# Minibinder design against a Bifidobacterium nucleoside deoxyribosyltransferase

Target sequence: MIQTVQSRKENAMADTVDTADTAEPSAAAVGPDGRPCCRYDFYAAGPFFDDREVSSMEGLERVLEERGKVLFKPRFASDISVVGPRQCFEDDCGGILASRAVIANLIDDDPGTMFEIGFAYGHGIPVYGYHDGLQPGGSVNLMIAQSVRAIFAGPDDLAHWLDTGEHADLPIRQF

Starting binder sequence: MRKIEELPVPDVKDMTHGERRQYAYTLHRVAAEQGLSRAFVKLWFKLMKGELTAAEFKELVRAAR

Structure prediction before any mutation:
């Protein structure tokens, strides 16, 4: 089923031409009035179960923050031992909705990260994949690969895109 | 600011994947705030796999401070 954009445009406030002309890596996340209205440049989605995941997430976060990007980081938002799982879930979803885009670390196919990708995609929020160590011909799930606008193969690849706006995905197998 | 030894020590058998994921977030935040090393994260994963008891985990975390 295809939802038409025109019904939402009639409800959106008429904007100046200036709002449509700005090009940014995170510009696809928009508020109800068609303008970027978000407190965060990126929601940083990914797991922290072991040293590999921690290093991968910290590398991703460092590249973005060195370039002045403001991140929503779930681990600094809600404390499950204080507010419980429902509130953590709602706060993280709110964090996604308050972000211009999601950057999702595909490490280990973490199911929480996969949900965050799907939630953002369904809300029209751009999702970018990050997969440090991805090789040409590497496997990425078909639903995930189709949900993301790009897959960055590590910190240098992400940095290049942030610095230049240019990126070409490595060839992948979609499984 | 909560000290690491004051956190609830979960029984892994009672936690879903989503609960463990959110507890990992909390542990990393608290560890960062208290200057604890990544060795702390390894203790957490041993606890989740049943390789440590809750009492052993608490003692090792306290000794790491």
């Amino acid at each position: 089923m295809i939802q038409t954009v025109q019904s939402r445009k009639e409800n959106a406030m008429a904007d100046t031409v200036d709002t449509a002309d700005t090009a940014e890596p995170s510009a696809a996340a928009v508020g109800p009035d068609g303008r970027p209205c978000c407190r965060y440049d990126f929601y940083a989605a990914g797991p922290f179960f072991d040293d590999r995941e921690v290093s991968s997430m910290e590398g991703l976060e460092r590249v973005l923050e060195e370039r002045g990007k403001v991140l929503f980081k779930p681990r600094f938002a809600s404390d499950i031992s204080v507010v419980g799982p429902r509130q953590c879930f709602e706060d993280d979803c709110g964090g996604i909705l308050a972000s211009r885009a999601v950057i999702a670390n595909l490490i280990d196919d973490d199911p929480g990260t996969m949900f965050e990708i799907g939630f953002a995609y369904g809300h029209g929020i751009p999702v970018y994949g990050y997969h440090d160590g991805l090789q040409p011909g590497g496997s990425v799930n078909l639903m995930i690969a189709q949900s993301v606008r790009a897959i960055f193969a590590g910190p240098d690849d992400l940095a290049h895109w942030l610095d230049t706006g240019e990126h070409a995905d490595l060839p992948i197998r979609q499984f | 600011m909560r000290k690491i030894e004051e956190l609830p020590v979960p029984d892994v058998k009672d936690m879903t994947h989503g609960e463990r994921r959110q507890y990992a977030y909390t542990l990393h935040r608290v560890a960062a705030e208290q200057g604890l090393s990544r060795a702390f994260v390894k203790l957490w994963f041993k606890l989740m796999k049943g390789e440590l008891t809750a009492a052993e985990f608490k003692e090792l975390v306290r000794a790491a401070r």

All structures and binding effects described here are computed rather than measured, and the predictions may be mistaken.

## Trial 1. E19Q+R21M

With E19Q+R21M, both in binder helix 1, the modelled interface deteriorates. The variant cannot be placed reliably. E19 only grazes target I80, whereas R21 lies against target F49 and G112, forms salt bridges with D110 and E116, and hydrogen-bonds to T113. Methionine cannot pair with those acids, making R21M the likelier cause. The starting sequence remains the working design.

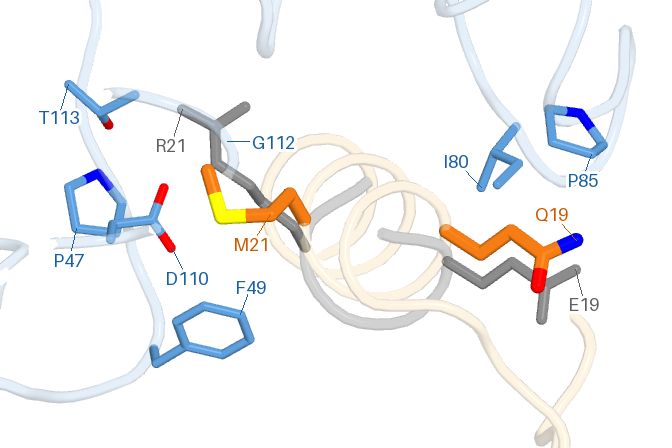
R21M and E19Q, overlaid on the earlier pose near target F49, I80 and D110, with old side chains gray, new ones orange and target residues blue. Here and below, any dashes link polar atoms that lie close in one sampled model; a bond that most other predictions lack is treated as absent in the text.

## Trial 2. E6D+V9I

E6D+V9I is predicted to be helpful and is carried forward. Neither position, both in the binder's N-terminal loop, touches the target consistently before or after. Elsewhere, binder H28 gains packing and a hydrogen bond with target R75, and binder F45 reaches target D51, while binder K42 loses its salt bridge to D51. Any benefit appears indirect.

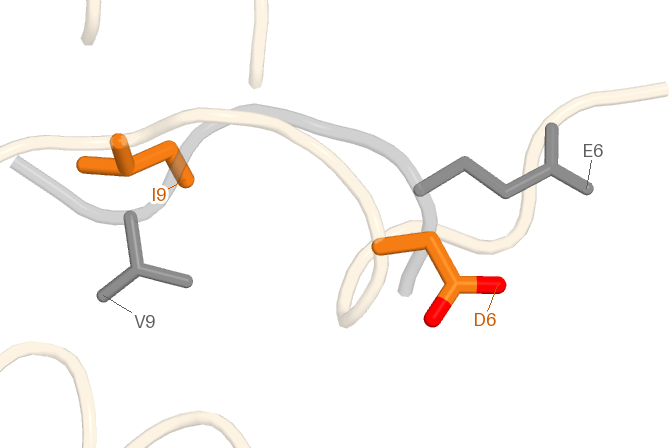
E6D and V9I, with no target residue close enough to be drawn.

## Trial 3. Q22F+R29H

The modelled interface deteriorates sharply with Q22F+R29H, in binder helix 1. Q22 rests against target I80 and C88 and hydrogen-bonds to D92, while R29 lies along target R75 and F76. Phenylalanine cannot make that bond, and histidine lacks arginine's reach. Either change could explain why no dependable binding mode emerges.

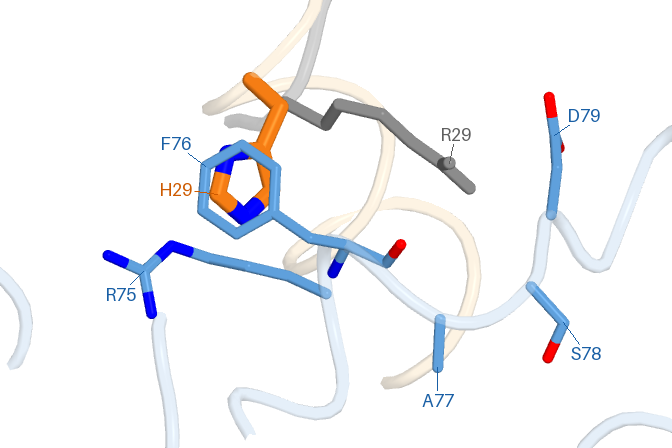
R29H, overlaid on the earlier pose beside target R75, F76 and D79.

## Trial 4. E19R+Y25F+H28L

E19R+Y25F+H28L, all in binder helix 1, is predicted to be very harmful. E19 touches target I80. Y25 sits among target F48, P74 and R75 and hydrogen-bonds to the G46 backbone. H28 contacts target F48 and V54 and hydrogen-bonds to E58 and R75. The replacements reverse a charge and strip the polar groups from two rings, and the placement becomes uncertain. Lost hydrogen bonds are a plausible cause.

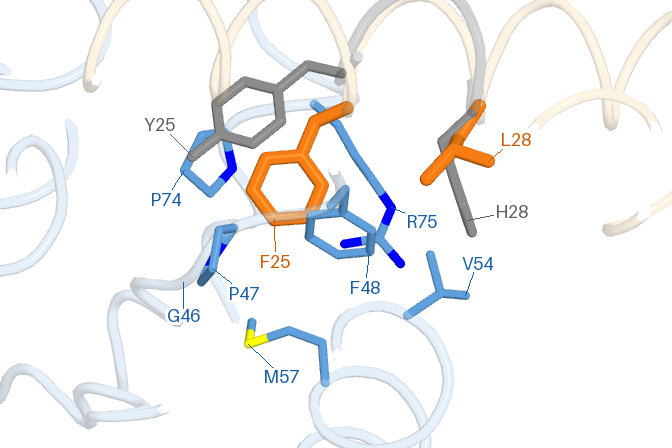
Y25F and H28L, overlaid on the earlier pose among target G46, F48, V54 and R75.

## Trial 5. Q22I

Q22I alone makes the modelled interface deteriorate severely. Binder Q22 combines contact with target I80 and C88 with a hydrogen bond to D92. Isoleucine is shorter, branches near the backbone and has no polar tip, and the variant finds no convincing position. This spot seems to prefer a slender side chain with a polar end.

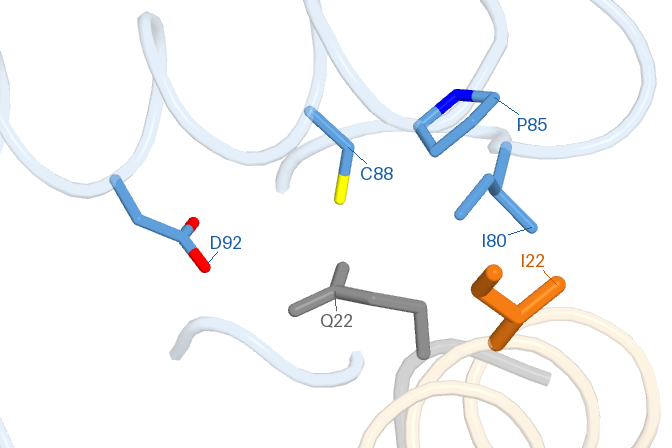
Q22I beside target I80, C88 and D92.

## Trial 6. R2N+R29W

A large predicted loss follows R2N+R29W. In the binder's N-terminal loop, R2 forms a salt bridge with target D79 and a hydrogen bond with S81. In helix 1, R29 runs along target R75 and F76. Asparagine is short and neutral, and tryptophan is bulky and rigid. Removing both positive charges near D79 may be why the binder's position is left unresolved.

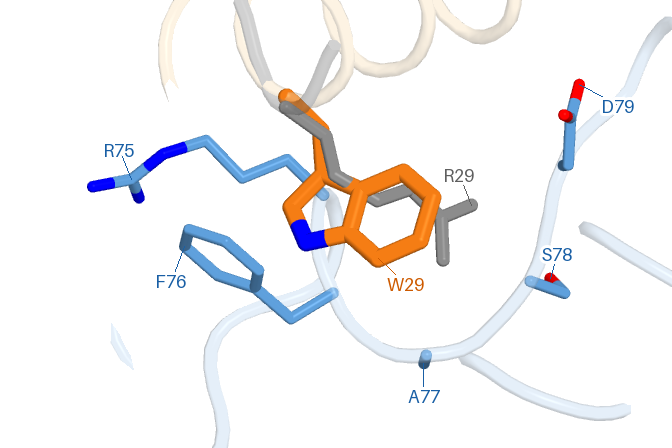
R29W, overlaid on the earlier pose beside target R75, F76 and D79.

## Trial 7. Q22L+H28F

Q22L+H28F is predicted to be strongly harmful. Neither new side chain in binder helix 1 can reproduce the hydrogen bonds from Q22 to target D92 or from H28 to target E58 and R75. The variant has no reliable placement, suggesting that hydrophobic bulk is insufficient here, although the change at position 22 could account for the loss by itself.

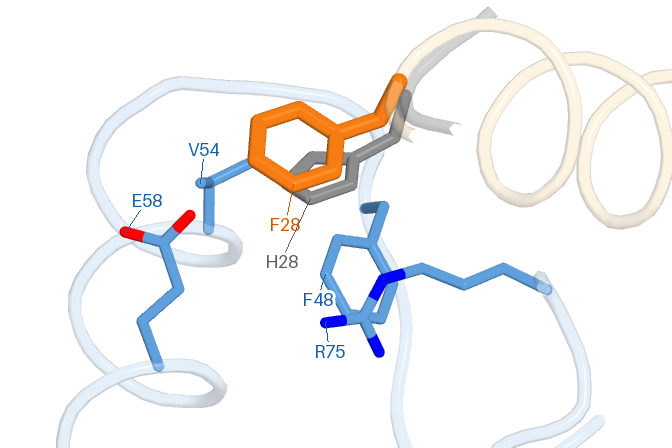
H28F, overlaid on the earlier pose among target F48, V54, E58 and R75.

## Trial 8. R2H+F45L

Under R2H+F45L, the modelled interface deteriorates. Binder H2 keeps the hydrogen bond to target S81 but loses the salt bridge to D79. In binder helix 2, F45 spans target F49, D50, D51 and V54, whereas leucine reaches only D50. Binder H28 also trades target R75 for a hydrogen bond to the F48 backbone. The missing salt bridge may matter, but the two replacements cannot be separated.

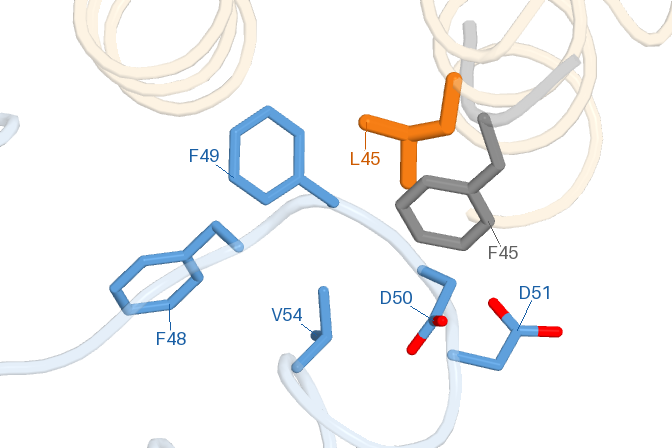
F45L beside target F49, D50, D51 and V54.

## Trial 9. F45V

The modelled interface improves with F45V, which joins the working design. Like leucine, valine touches only target D50. Meanwhile, binder R29 gains a salt bridge with target D79, binder H28 packs against target E58, and binder R38 hydrogen-bonds to target S55, though binder R20 leaves target F49. The smaller side chain may let the helices settle differently, since its own contacts do not explain the gain.

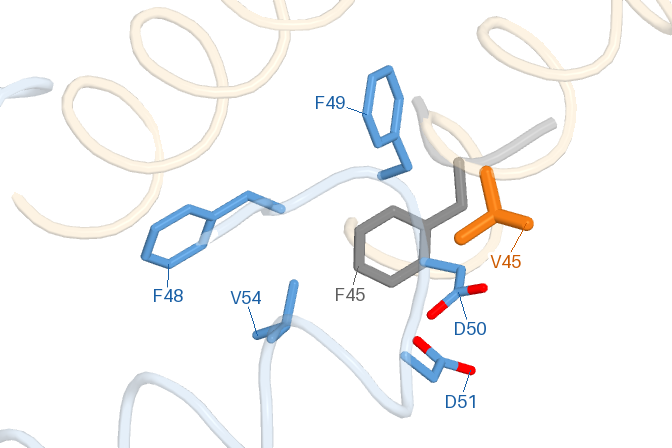
F45V beside target F49, D50, D51 and V54.

## Trial 10. H17R+H28D

H17R+H28D, in binder helix 1, is predicted to be highly harmful. H17 lies against target F49 and P111, and H28 contacts target F48 and V54 while hydrogen-bonding to E58 and R75. Both rings are removed, and the variant cannot be positioned with confidence. Aspartate would cover less of the hydrophobic surface and could repel E58.

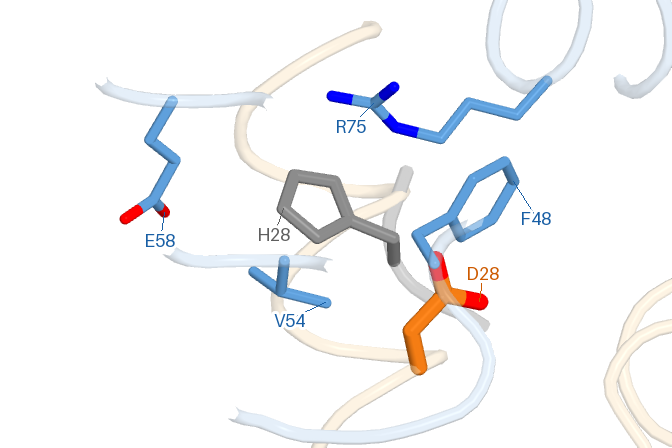
H28D near target F48, V54, E58 and R75.

## Trial 11. Q22M+Y25F+E33Q

With Q22M+Y25F+E33Q, all in binder helix 1, the modelled interface deteriorates greatly. Binder Q22 currently touches only target I80, and methionine adds C88. Binder F25 preserves the packing against target F48, P74 and R75 but loses the hydrogen bond to the G46 backbone. Position 33 skims target F76 either way. Since the ring's contacts survive, the missing hydroxyl is a suspect, as is the loss of glutamine's amide.

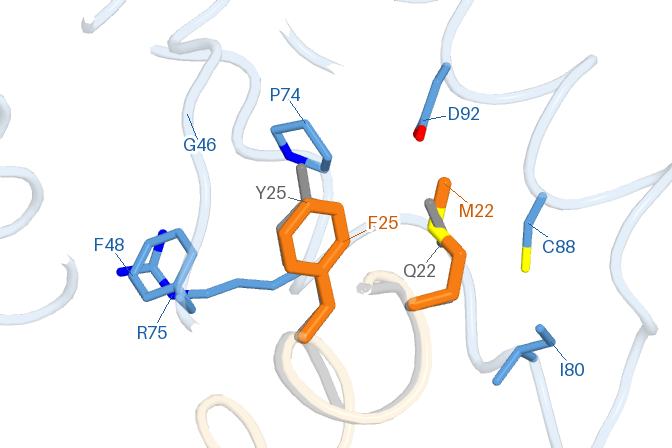
Y25F and Q22M among target G46, F48, P74, R75, I80 and C88.

## Trial 12. Y25K

On its own, Y25K is predicted to be very harmful. Lysine supplies neither the flat ring that binder Y25 sets against target F48, P74 and R75 nor its hydroxyl for the G46 backbone, and it brings a positive charge near R75. No trustworthy arrangement results, suggesting that this tyrosine anchors helix 1.

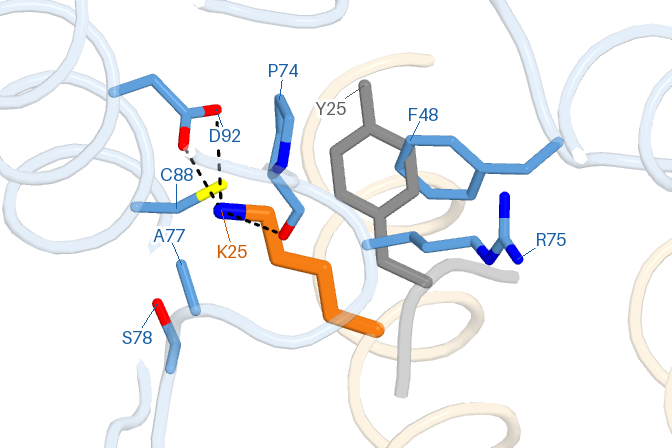
Y25K near target F48, P74 and R75.

## Trial 13. P8T+H28F

The modelled interface deteriorates markedly after P8T+H28F. P8, in the binder's N-terminal loop, rests on target S81, and threonine may loosen that loop. Phenylalanine keeps a ring at binder position 28 but cannot hydrogen-bond to target E58 or R75. The placement is again uncertain, consistent with a preference for histidine, though P8T may contribute.

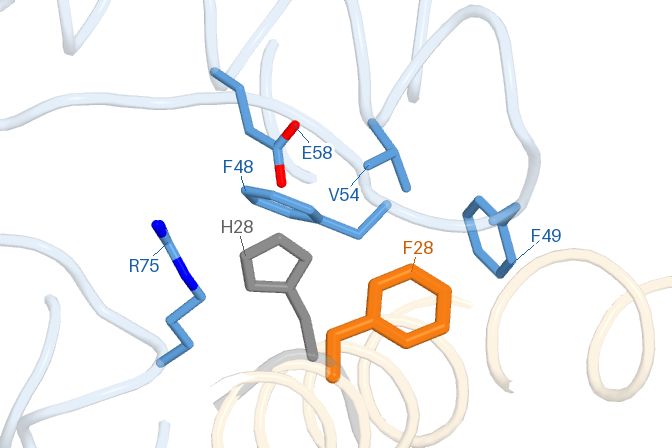
H28F, overlaid on the earlier pose near target F48, V54, E58 and R75.

## Trial 14. H17Y+W44I+V45F

H17Y+W44I+V45F is predicted to be helpful, and all three replacements enter the working design. Binder Y17 keeps the packing against target F49 and P111 and adds hydrogen bonds to D110 and the G112 backbone, probably through its longer reach. In binder helix 2, I44 gives up tryptophan's hydrogen bond to the target F48 backbone, while F45 again covers target F49, D50, D51 and V54. Binder H28 now bonds to that backbone in place of E58 and R75. No single replacement can be credited.

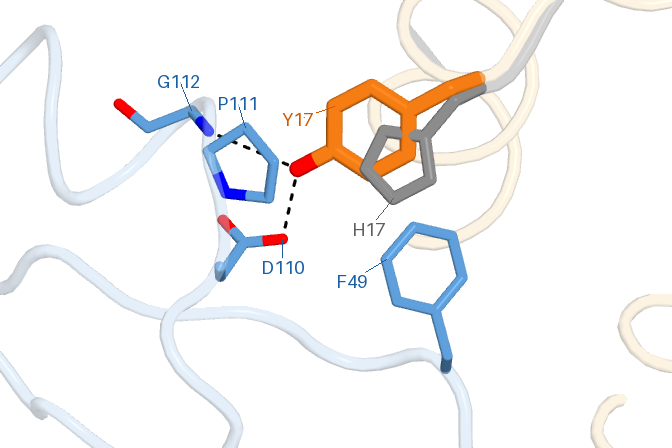
H17Y beside target F49, D110, P111 and G112.

## Trial 15. E19G+A24H+R29L

For E19G+A24H+R29L, the modelled interface deteriorates steeply. Binder E19 makes little contact, but glycine can destabilize helix 1. Binder A24 sits against target F48, where histidine may not fit. Binder R29 lies along target R75 and F76 and hydrogen-bonds to the A77 backbone, which leucine cannot do. Any of these could leave the variant without a well-defined position.

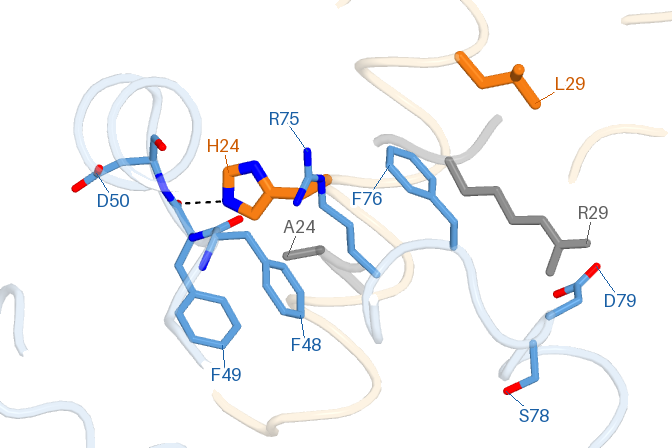
A24H and R29L near target F48, R75 and F76.

## Trial 16. Y17P+T26R+F45R

Y17P+T26R+F45R is predicted to be severely harmful, and the binding mode becomes uncertain. Proline removes binder Y17's ring and its hydrogen bonds to target D110 and G112. Arginine replaces both the compact binder T26, which hydrogen-bonds to target D79, and binder F45, which covers target F49 through V54. Nearby acids evidently do not offset the combined disruption.

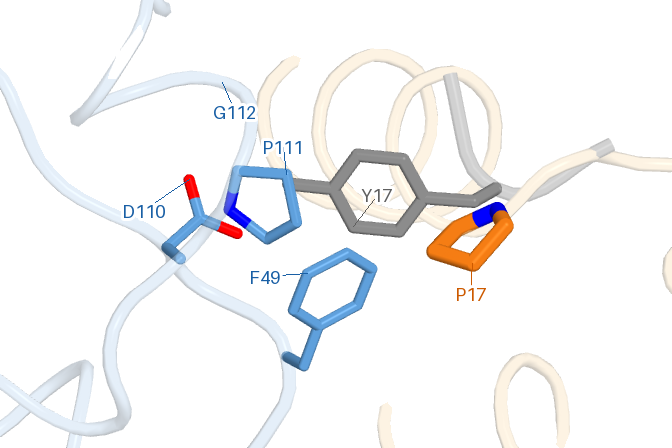
Y17P, overlaid on the earlier pose beside target F49, D110, P111 and G112.

## Trial 17. Y17R+E19D

The modelled interface deteriorates with Y17R+E19D. Binder R17 still touches target F49 and P111 and forms a salt bridge with D110, but the hydrogen bond to the G112 backbone disappears. Binder D19 settles against target I80, and binder Q22 regains its bond to target D92, while binder A24 leaves target F48. Tyrosine may fit this site better than a flexible cation, although E19D could share responsibility.

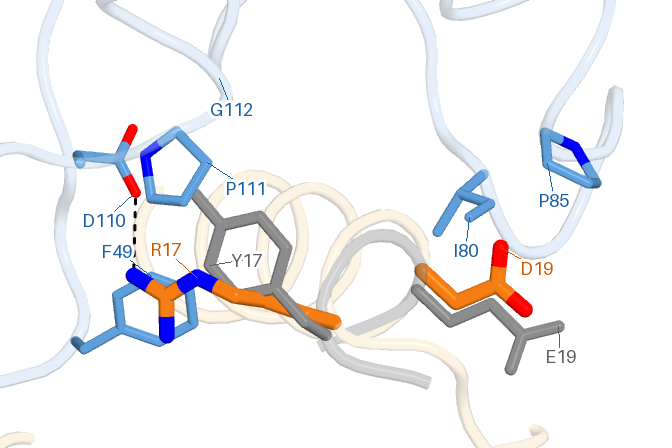
Y17R and E19D near target F49, I80, D110, P111 and G112.

## Trial 18. R2I+T26R

R2I+T26R is predicted to be very harmful. Binder I2 has no lasting target contact, forfeiting arginine's salt bridge to D79 and hydrogen bond to S81. Binder R26 forms its own salt bridge to target D79 in place of threonine's hydrogen bond, and binder A24 loses target F48. Moving the charge apparently does not compensate, perhaps because the N-terminal loop loses a tether or arginine crowds helix 1.

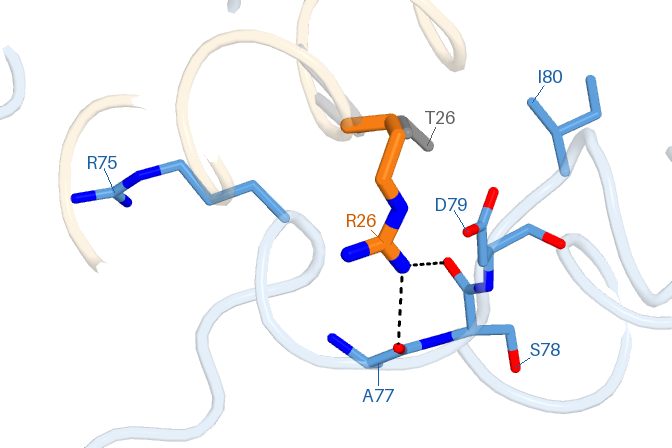
T26R beside target S78, D79 and I80.

## Trial 19. E19L

E19L is predicted to be harmless, with essentially no change, and is not carried forward. Leucine rests against target I80, which binder E19 only brushes, while binder T26 loses its packing against target D79. Extra hydrophobic contact at this edge of the interface seems to bring no net benefit.

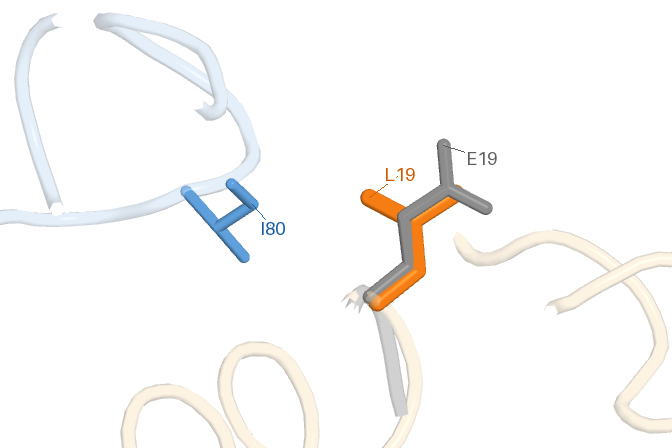
E19L beside target I80.

## Final design

The best design is that of trial 14. It carries E6D+V9I+H17Y+W44I relative to the start, with position 45 restored to phenylalanine. Its interface is modelled with confidence and is predicted to be far better than the starting one.

Final binder sequence: MRKIEDLPIPDVKDMTYGERRQYAYTLHRVAAEQGLSRAFVKLIFKLMKGELTAAEFKELVRAAR

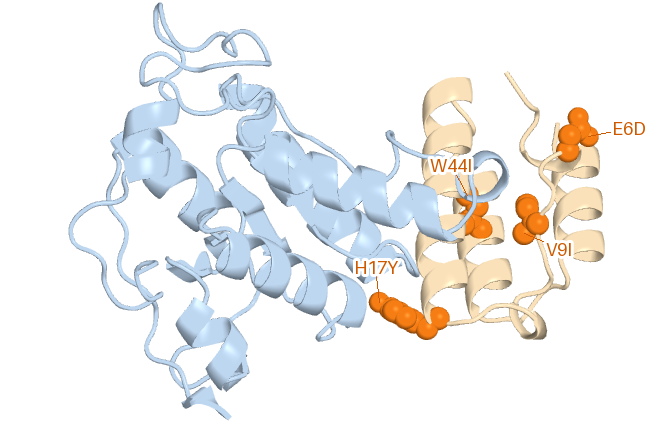
The final complex, with the target pale blue, the binder pale orange and side chains that differ from the start shown as orange spheres.

## What the predictions favor

The predictions favor a binder whose first helix combines packing with specific polar contacts. Single replacements give the clearest support to binder Y25, with its ring against target F48, P74 and R75 and its hydroxyl at the G46 backbone, and to binder Q22, beside target I80 and D92.

Combined replacements suggest keeping binder R21 for target D110 and E116, Y17 for target F49, D110 and G112, and H28 for target F48 and V54. Around target D79, the models prefer arginine at binder positions 2 and 29 and a small polar residue at 26, while a small side chain at binder position 24 suits target F48. Binder position 45 accommodates valine or phenylalanine, depending on context, and position 19 tolerates leucine without gain.

The main changes to avoid are nonpolar substitutes for binder R21, Q22 or H28, loss of Y25's ring or hydroxyl, and removal of the arginines near target D79. An added salt bridge or hydrophobic contact is not enough to ensure better predicted binding.